A phenylalanine on one of the target's helices lay in the middle of the site, with a second phenylalanine a turn away and charged residues around the edges. The target was the calponin-homology domain of the rice kinesin-like protein KIN-14A, and the binder was a 117-residue nanobody, numbered sequentially along its chain. Every structure and every effect on binding was computed, and none was measured.

Target sequence: ALRRHQAATWLESVIGPFGLSRCPSEQEFVAAVRNGIVLCKAINKIQPGAVPKVVANASCDSQPSTAFQYFENIRNFLVAVQELKLPCFEASDLEKDNIDAGSVGKIVDCVISLKSYHE

Starting nanobody: QVQLVESGGGLVQAGGSLRLSCAASGINFRESLMAWYRQDPGKQRALVARIGLFSDTEYDDSVKGRFTISRDNAKNTVHLQMNSLKPEDTAVYYCNAEPFLTRPQYWGQGTQVTVSS

A model of the two together, with the target as the first chain:
């Protein structure tokens, strides 16, 4: 919980508030980062141009490929993290049905690593 | 060492059903985008259905409502349930895998689907 709070606080300090509570649950934290927008914005603050295109417009729910558009955010984020040689998580760690302490811990560790890299 | 092995093709009458299966080995299946493509003589392979890591799906307009793609991460298999088959569905169907991060494309050898009128 503490590390999850530190990760969320740092993300908001870098990219501005995105509606997460002070002490987010595991589900709240993963849901906030699942579409990759927050993560891409954060790594772009650390290394401008790390993710050249961030898919931020999800206004068209009628398109069957909306979830696939957000996969590009996650892919590009993970590639960028690997280029910095920082700890990564797997895309499946963000899956709704796969949320557990181990999966969330990997995501949090990745974010904390970005925080440390930035500072 | 990556292998994708299709099965389940064959001859079926119009209006019938087939279930294609693709068994994957040598790949991190859970972290791969999986798809079915079809190939008509003289044309490039065309996407039929795609399934992502979160089991979200995408279909060609011509098969929506008739075909269903699914994946079984425990068995490293992807399936294509083909219902209400039409003669126009006749083609060689290929299993495709794309590891999420590295993006190489892997292909099976294909399975023939023939729909008779």
């Amino acid at each position: 919980a503490l590390r999850r709070h530190q990760a969320a606080t740092w993300l908001e300090s870098v990219i501005g508030p995105f509606g997460l509570s002070r002490c987010p649950s595991e589900q709240e934290f993963v849901a906030a980062v699942r579409n990759g927008i927050v993560l891409c914005k954060a790594i772009n603050k650390i290394q401008p141009g790390a993710v050249p295109k961030v898919v931020a417009n999800a206004s068209c729910d009628s398109q069957p490929s909306t979830a696939f558009q957000y996969f590009e955010n996650i892919r590009n984020f993970l590639v960028a993290v690997q280029e910095l040689k920082l700890p990564c998580f797997e895309a499946s760690d963000l899956e709704k049905d796969n949320i557990d302490a181990g999966s969330v811990g990997k995501i949090v560790d990745c974010v904390i690593s970005l925080k440390s890299y930035h500072e | 060492q990556v292998q994708l092995v299709e099965s389940g093709g064959g001859l079926v009458q119009a209006g019938g059903s087939l279930r294609l299966s693709c068994a994957a080995s040598g790949i991190n299946f859970r972290e791969s985008l999986m798809a079915w493509y079809r190939q008509d003589p003289g044309k490039q392979r065309a996407l039929v259905a795609r399934i992502g890591l979160f089991s979200d799906t995408e279909y060609d307009d011509s098969v929506k409502g008739r075909f269903t793609i699914s994946r079984d991460n425990a068995k490293n298999t992807v399936h294509l349930q083909m219902n209400s088959l039409k003669p126009e569905d006749t083609a060689v169907y290929y299993c495709n895998a794309e590891p999420f991060l590295t993006r190489p494309q892997y292909w099976g050898q294909g399975t023939q689907v023939t729909v008779s009128s």

That central phenylalanine, the target's F71, was initially surrounded by the binder's L33, L53, F54, D56 and F100. In CDR1, binder E31 hydrogen-bonded to the target's A91 and S92. In CDR3, binder E98 and R103 formed salt bridges with the target's R75 and E72, respectively. Each variant was made from the best design so far, the incumbent, and compared with it.

Binding after L53→P/F54→M in CDR2 was predicted to be much stronger. Proline moved position 53 from the target's F71 to A91. Methionine kept the phenylalanine's contacts with target F71 and L94, added I74 and A91, and hydrogen-bonded through its backbone to R34, while binder S55 gained a hydrogen bond to target E95. A stiffer loop and a more pliable side chain may have suited this hydrophobic patch, though neither replacement was tested alone. This variant became the incumbent.

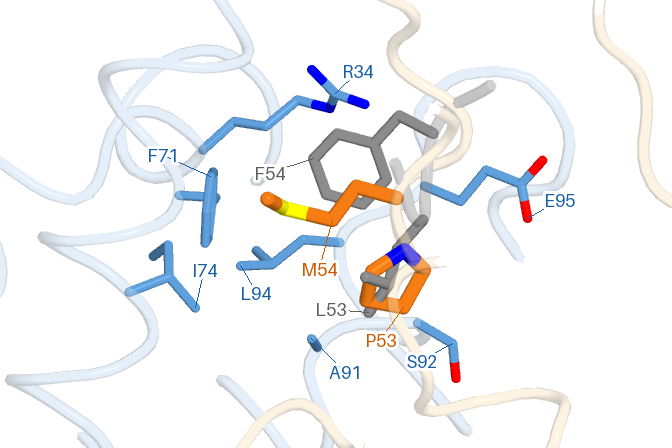
L53→P/F54→M near target R34, F71, I74, A91 and L94, with old side chains gray, new ones orange and target residues blue. Each close-up shows one of several predicted models, with close polar atoms joined by dashes; only those that persist from model to model count as bonds in the text.

Incorporating R50→L/D56→F in CDR2 sharply reduced expected affinity, leaving no reliable binding arrangement. Binder R50 had rested against target F68, and D56 now had a salt bridge with target R34. Hydrophobic replacements could not supply that charge pairing, a plausible part of the cost.

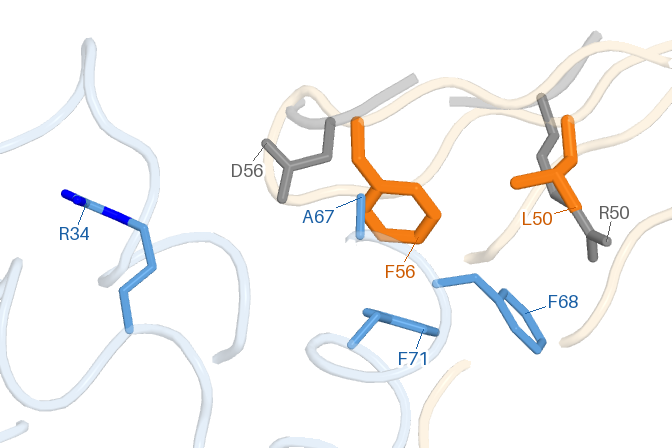
R50→L/D56→F beside target R34, A67, F68 and F71.

Once L33→P/R103→K was made, the modelled interaction was undermined. Proline in CDR1 still touched the target's F68 and F71, but lysine in CDR3 kept neither the arginine's salt bridge to target E72 nor its hydrogen bond to N76. Positive charge alone seemed insufficient, although proline may also have strained the binder.

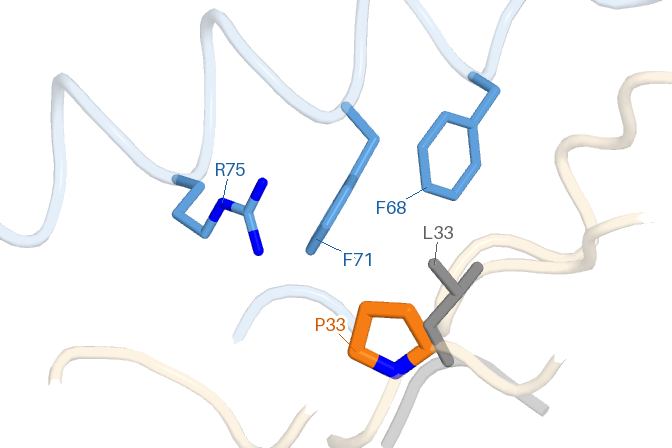
L33→P with target F68, F71 and R75.

Binding after N28→D/E58→D was predicted to be about the same. Binder position 28, previously without a steady contact, now put a negative charge near target E90, and the shorter acid at 58 still reached target F68. Both positions appeared peripheral, and the incumbent stayed.

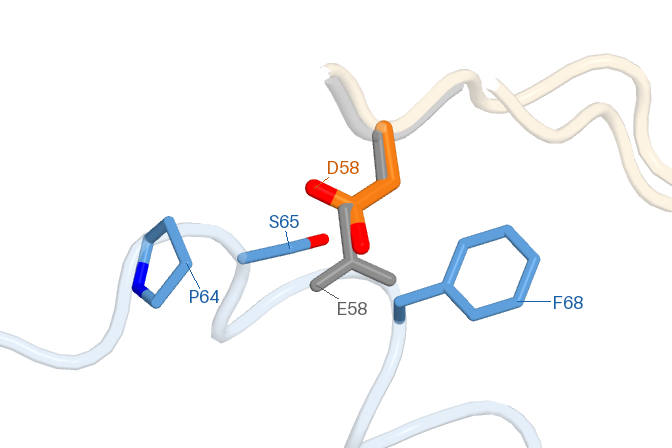
E58→D next to target P64, S65 and F68.

Incorporating E31→V/E58→M lowered predicted affinity severely, and the complex could not be placed with confidence. Valine could not reproduce binder E31's hydrogen bonds to the target's A91 and S92. Since position 58 had just tolerated a change, position 31 was the likelier cause.

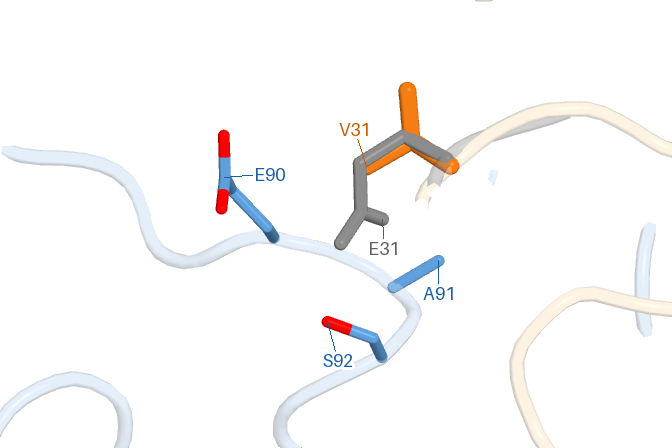
E31→V near target E90, A91 and S92, with the variant laid onto the earlier design's pose.

Once F100→G was made in CDR3, the computed interaction was weakened. The ring had covered the target's F71, I74, R75 and A91, and its backbone had hydrogen-bonded to R75. Glycine held none of this, and binder L101's new contact with target V79 apparently did not compensate in this design.

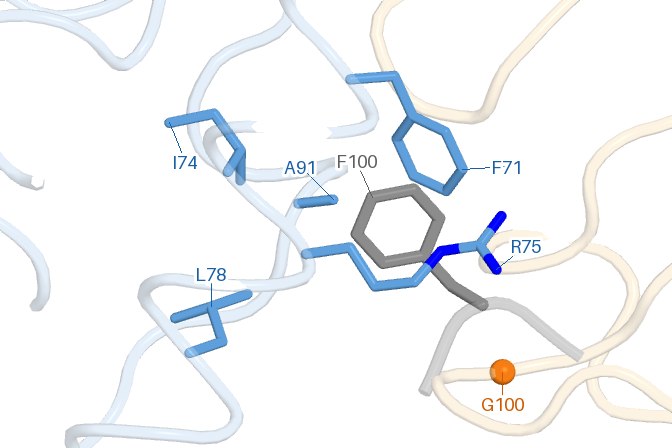
F100→G with target F71, I74, R75, L78 and A91.

Binding after D56→E/E58→V/E98→T was predicted to be far weaker, with no trustworthy pose. Both of the binder's acid partners for target arginines changed at once: the one facing R34 grew longer, and the one facing R75 lost its charge. Either could have mattered, as could the valine beside target F68.

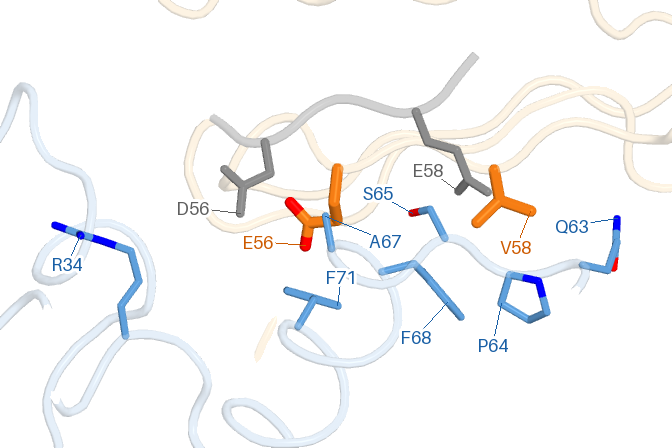
D56→E/E58→V near target R34, A67, F68 and F71.

Incorporating E58→G left expected affinity essentially unaltered. Binder position 58 now only grazed target F68, suggesting that the glutamate had contributed little. The replacement was not kept.

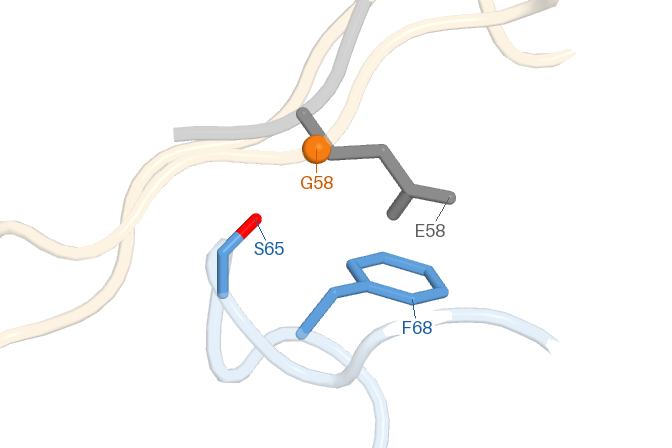
E58→G beside target S65 and F68.

Once S55→T was made, the modelled interaction was preserved much as in the incumbent. Threonine stayed against target E95 but lost the serine's hydrogen bond, which therefore looked dispensable. Serine was retained.

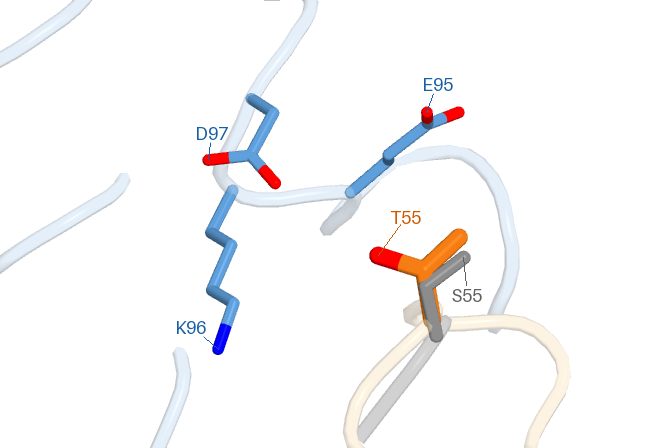
S55→T near target E95, K96 and D97.

Binding after G52→D/P53→L/M54→L was predicted to be much weaker, and no dependable complex emerged. The variant gave up the binder's proline and methionine at the patch around target F71, A91 and L94, and put a charge beside them where glycine had made no steady contact. Burying an acid is costly, but the three effects could not be separated.

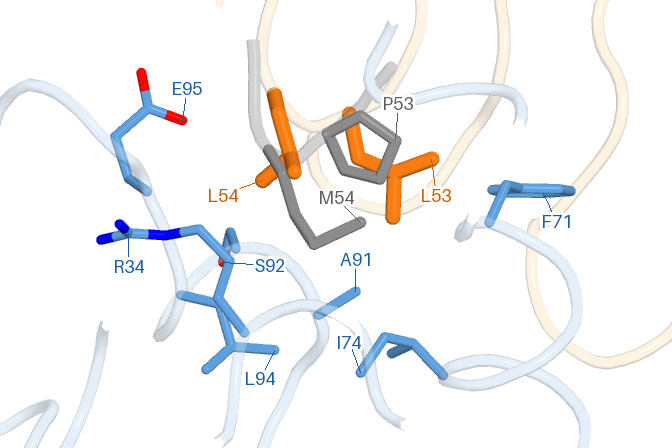
P53→L/M54→L with target F71, I74, A91 and L94.

Incorporating T57→Y/F100→W reduced predicted affinity. Tyrosine merely skimmed the target's A67 and F68, as threonine had skimmed S65. Tryptophan reached target L78, which binder L101 let go, but lost I74 and the backbone hydrogen bond to R75. The larger ring may have fitted less well.

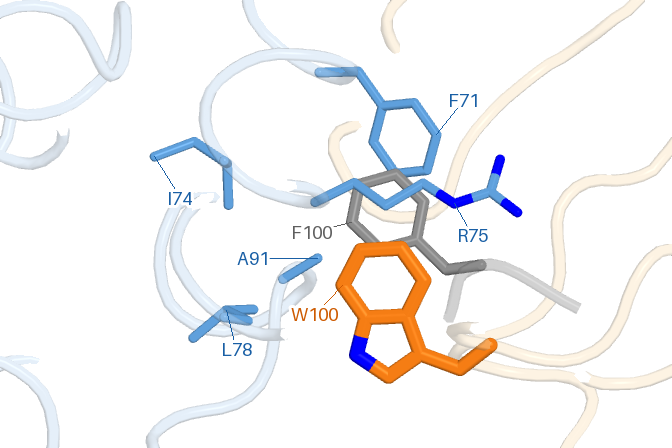
F100→W against target F71, I74, R75, L78 and A91.

Once E98→Y/R103→Y was made, the computed interaction was undermined. Neither tyrosine held a steady contact, so the salt bridges to the target's R75 and E72 disappeared. The binder shifted, and its F100 lost part of its grip, suggesting that the charged pair had helped position CDR3.

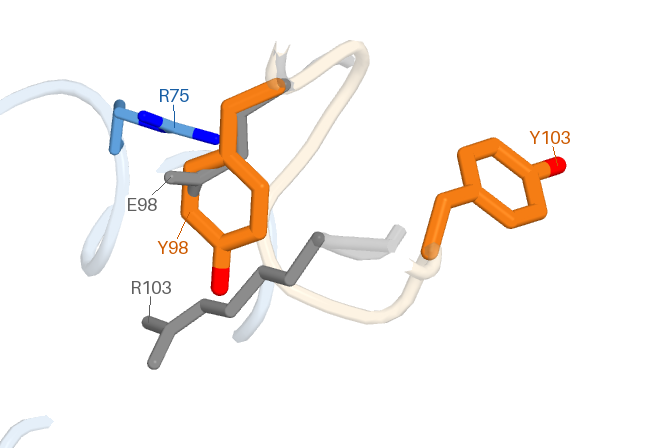
E98→Y/R103→Y near target R75, with the old binder laid onto the new pose.

Binding after S55→N/E58→D/L101→G was predicted to be weaker. Asparagine kept the hydrogen bond to target E95, and aspartate still met target F68. Glycine, however, surrendered the leucine's contact with target L78, and binder F100 slipped off target I74 and A91. The loss of leucine was thus the most plausible cause.

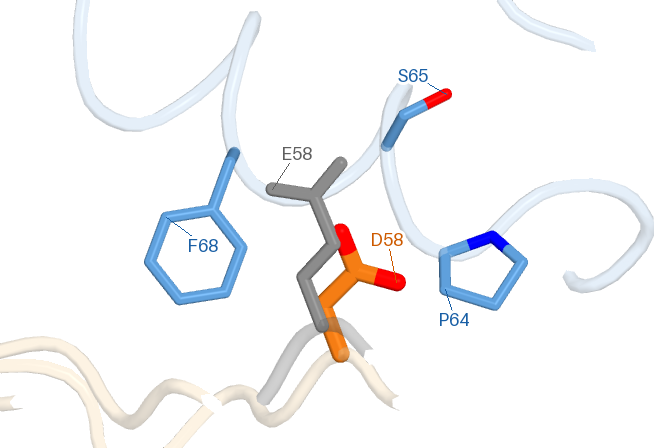
E58→D with target P64, S65 and F68.

Incorporating M54→F/P99→A lowered expected affinity. Phenylalanine covered the same hydrophobic target residues as methionine, but without the backbone hydrogen bond to target R34. Binder position 99 had no steady contact either way. The contacts explained little here, and removing proline may have loosened CDR3.

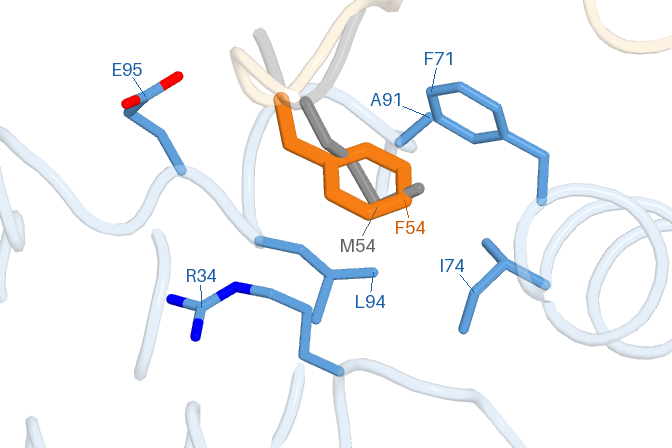
M54→F among target R34, F71, I74, A91 and L94.

Once E31→H was made, the modelled interaction was badly undermined, with no credible pose remaining. This single replacement isolated binder position 31. Together with the valine result, it suggested that glutamate's hydrogen bonds to the target's A91 backbone and to S92 outweighed any repulsion from nearby E90.

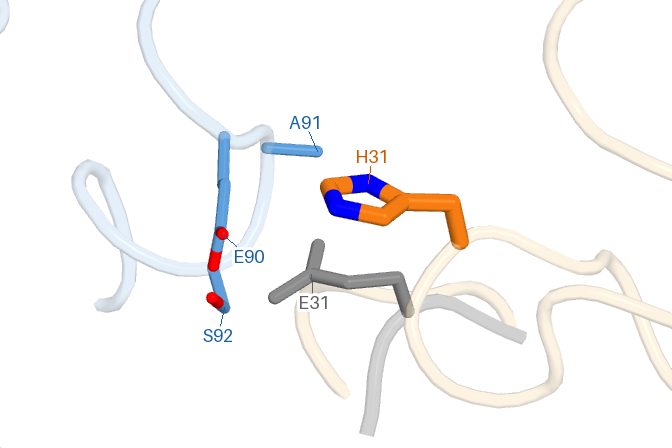
E31→H beside target E90, A91 and S92.

Binding after G52→Y was predicted to be stronger. Where glycine had offered no side chain, tyrosine lay against the target's F68 and F71. Binder L33 and R50 withdrew from F68, and M54 lost its hydrogen bond to target R34, but the new aromatic contact apparently outweighed these losses. This variant became the incumbent.

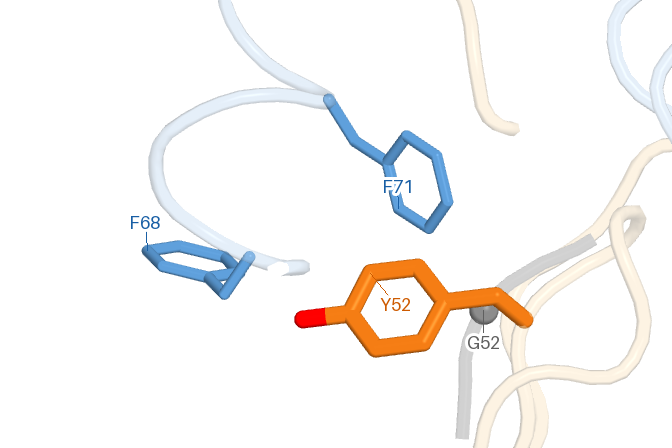
G52→Y against target F68 and F71.

Incorporating E58→D/F100→G/P104→V boosted predicted affinity, and all three replacements were carried forward. Aspartate only brushed the target's A67 and F68, glycine gave up the ring's broad contact, and position 104 had no steady contact before or after. Meanwhile, binder L33 gained target F71, R50 regained F68, and Y52 reached A67. F100→G had been unfavorable alone, so perhaps Y52 now covered target F71 well enough, or valine let CDR3 settle differently. The contacts did not decide between these explanations.

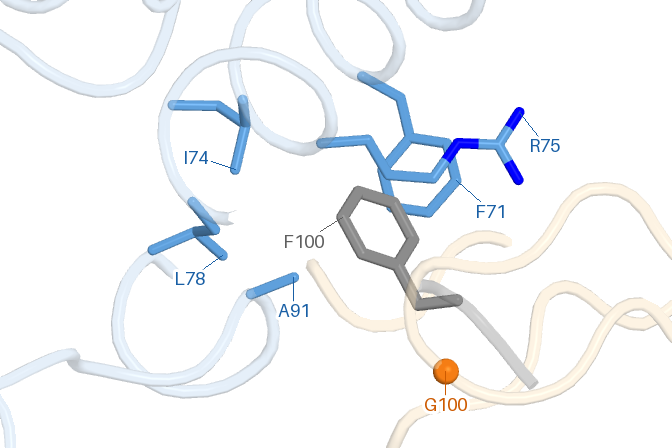
F100→G near target F71, I74, R75, L78 and A91.

This last variant was the best overall. It carried G52→Y/L53→P/F54→M/E58→D/F100→G/P104→V, had a confidently modelled interface, and was predicted to bind far better than the starting nanobody.

Final nanobody: QVQLVESGGGLVQAGGSLRLSCAASGINFRESLMAWYRQDPGKQRALVARIYPMSDTDYDDSVKGRFTISRDNAKNTVHLQMNSLKPEDTAVYYCNAEPGLTRVQYWGQGTQVTVSS

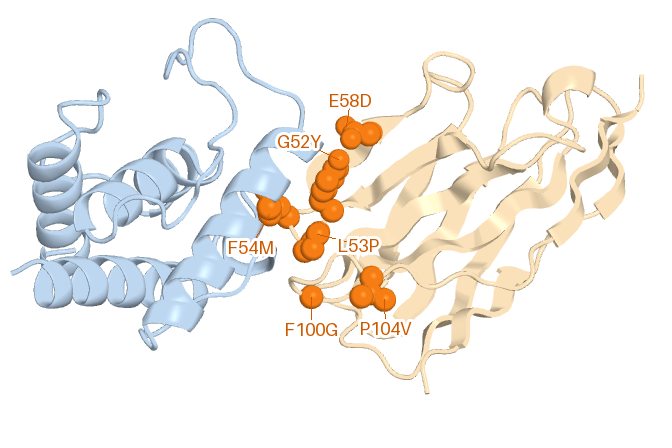
The whole final complex, with the target pale blue, the binder pale orange and side chains that differ from the start as orange spheres.

For this target, the predictions favored a hydrophobic center supplied largely by CDR2: an aromatic at binder position 52 against target F68 and F71, proline at 53 over A91, and a flexible methionine at 54 reaching L94. Binder L101 extended this cover to the target's L78 and V79. Around the center they favored specific polar partners, most clearly binder E31 for target A91 and S92. Binder D56 for target R34, E98 for R75, and R103 for E72 and N76 also appeared worth keeping, though each was changed only alongside other replacements.

Binder position 58 tolerated aspartate or glycine and position 55 tolerated threonine, while the value of a ring at 100 depended on the rest of the design. The predictions argued against replacing E31, disturbing the salt bridges or stripping the side chain from L101 and, more tentatively, against an acid at 52 or extra bulk at 100.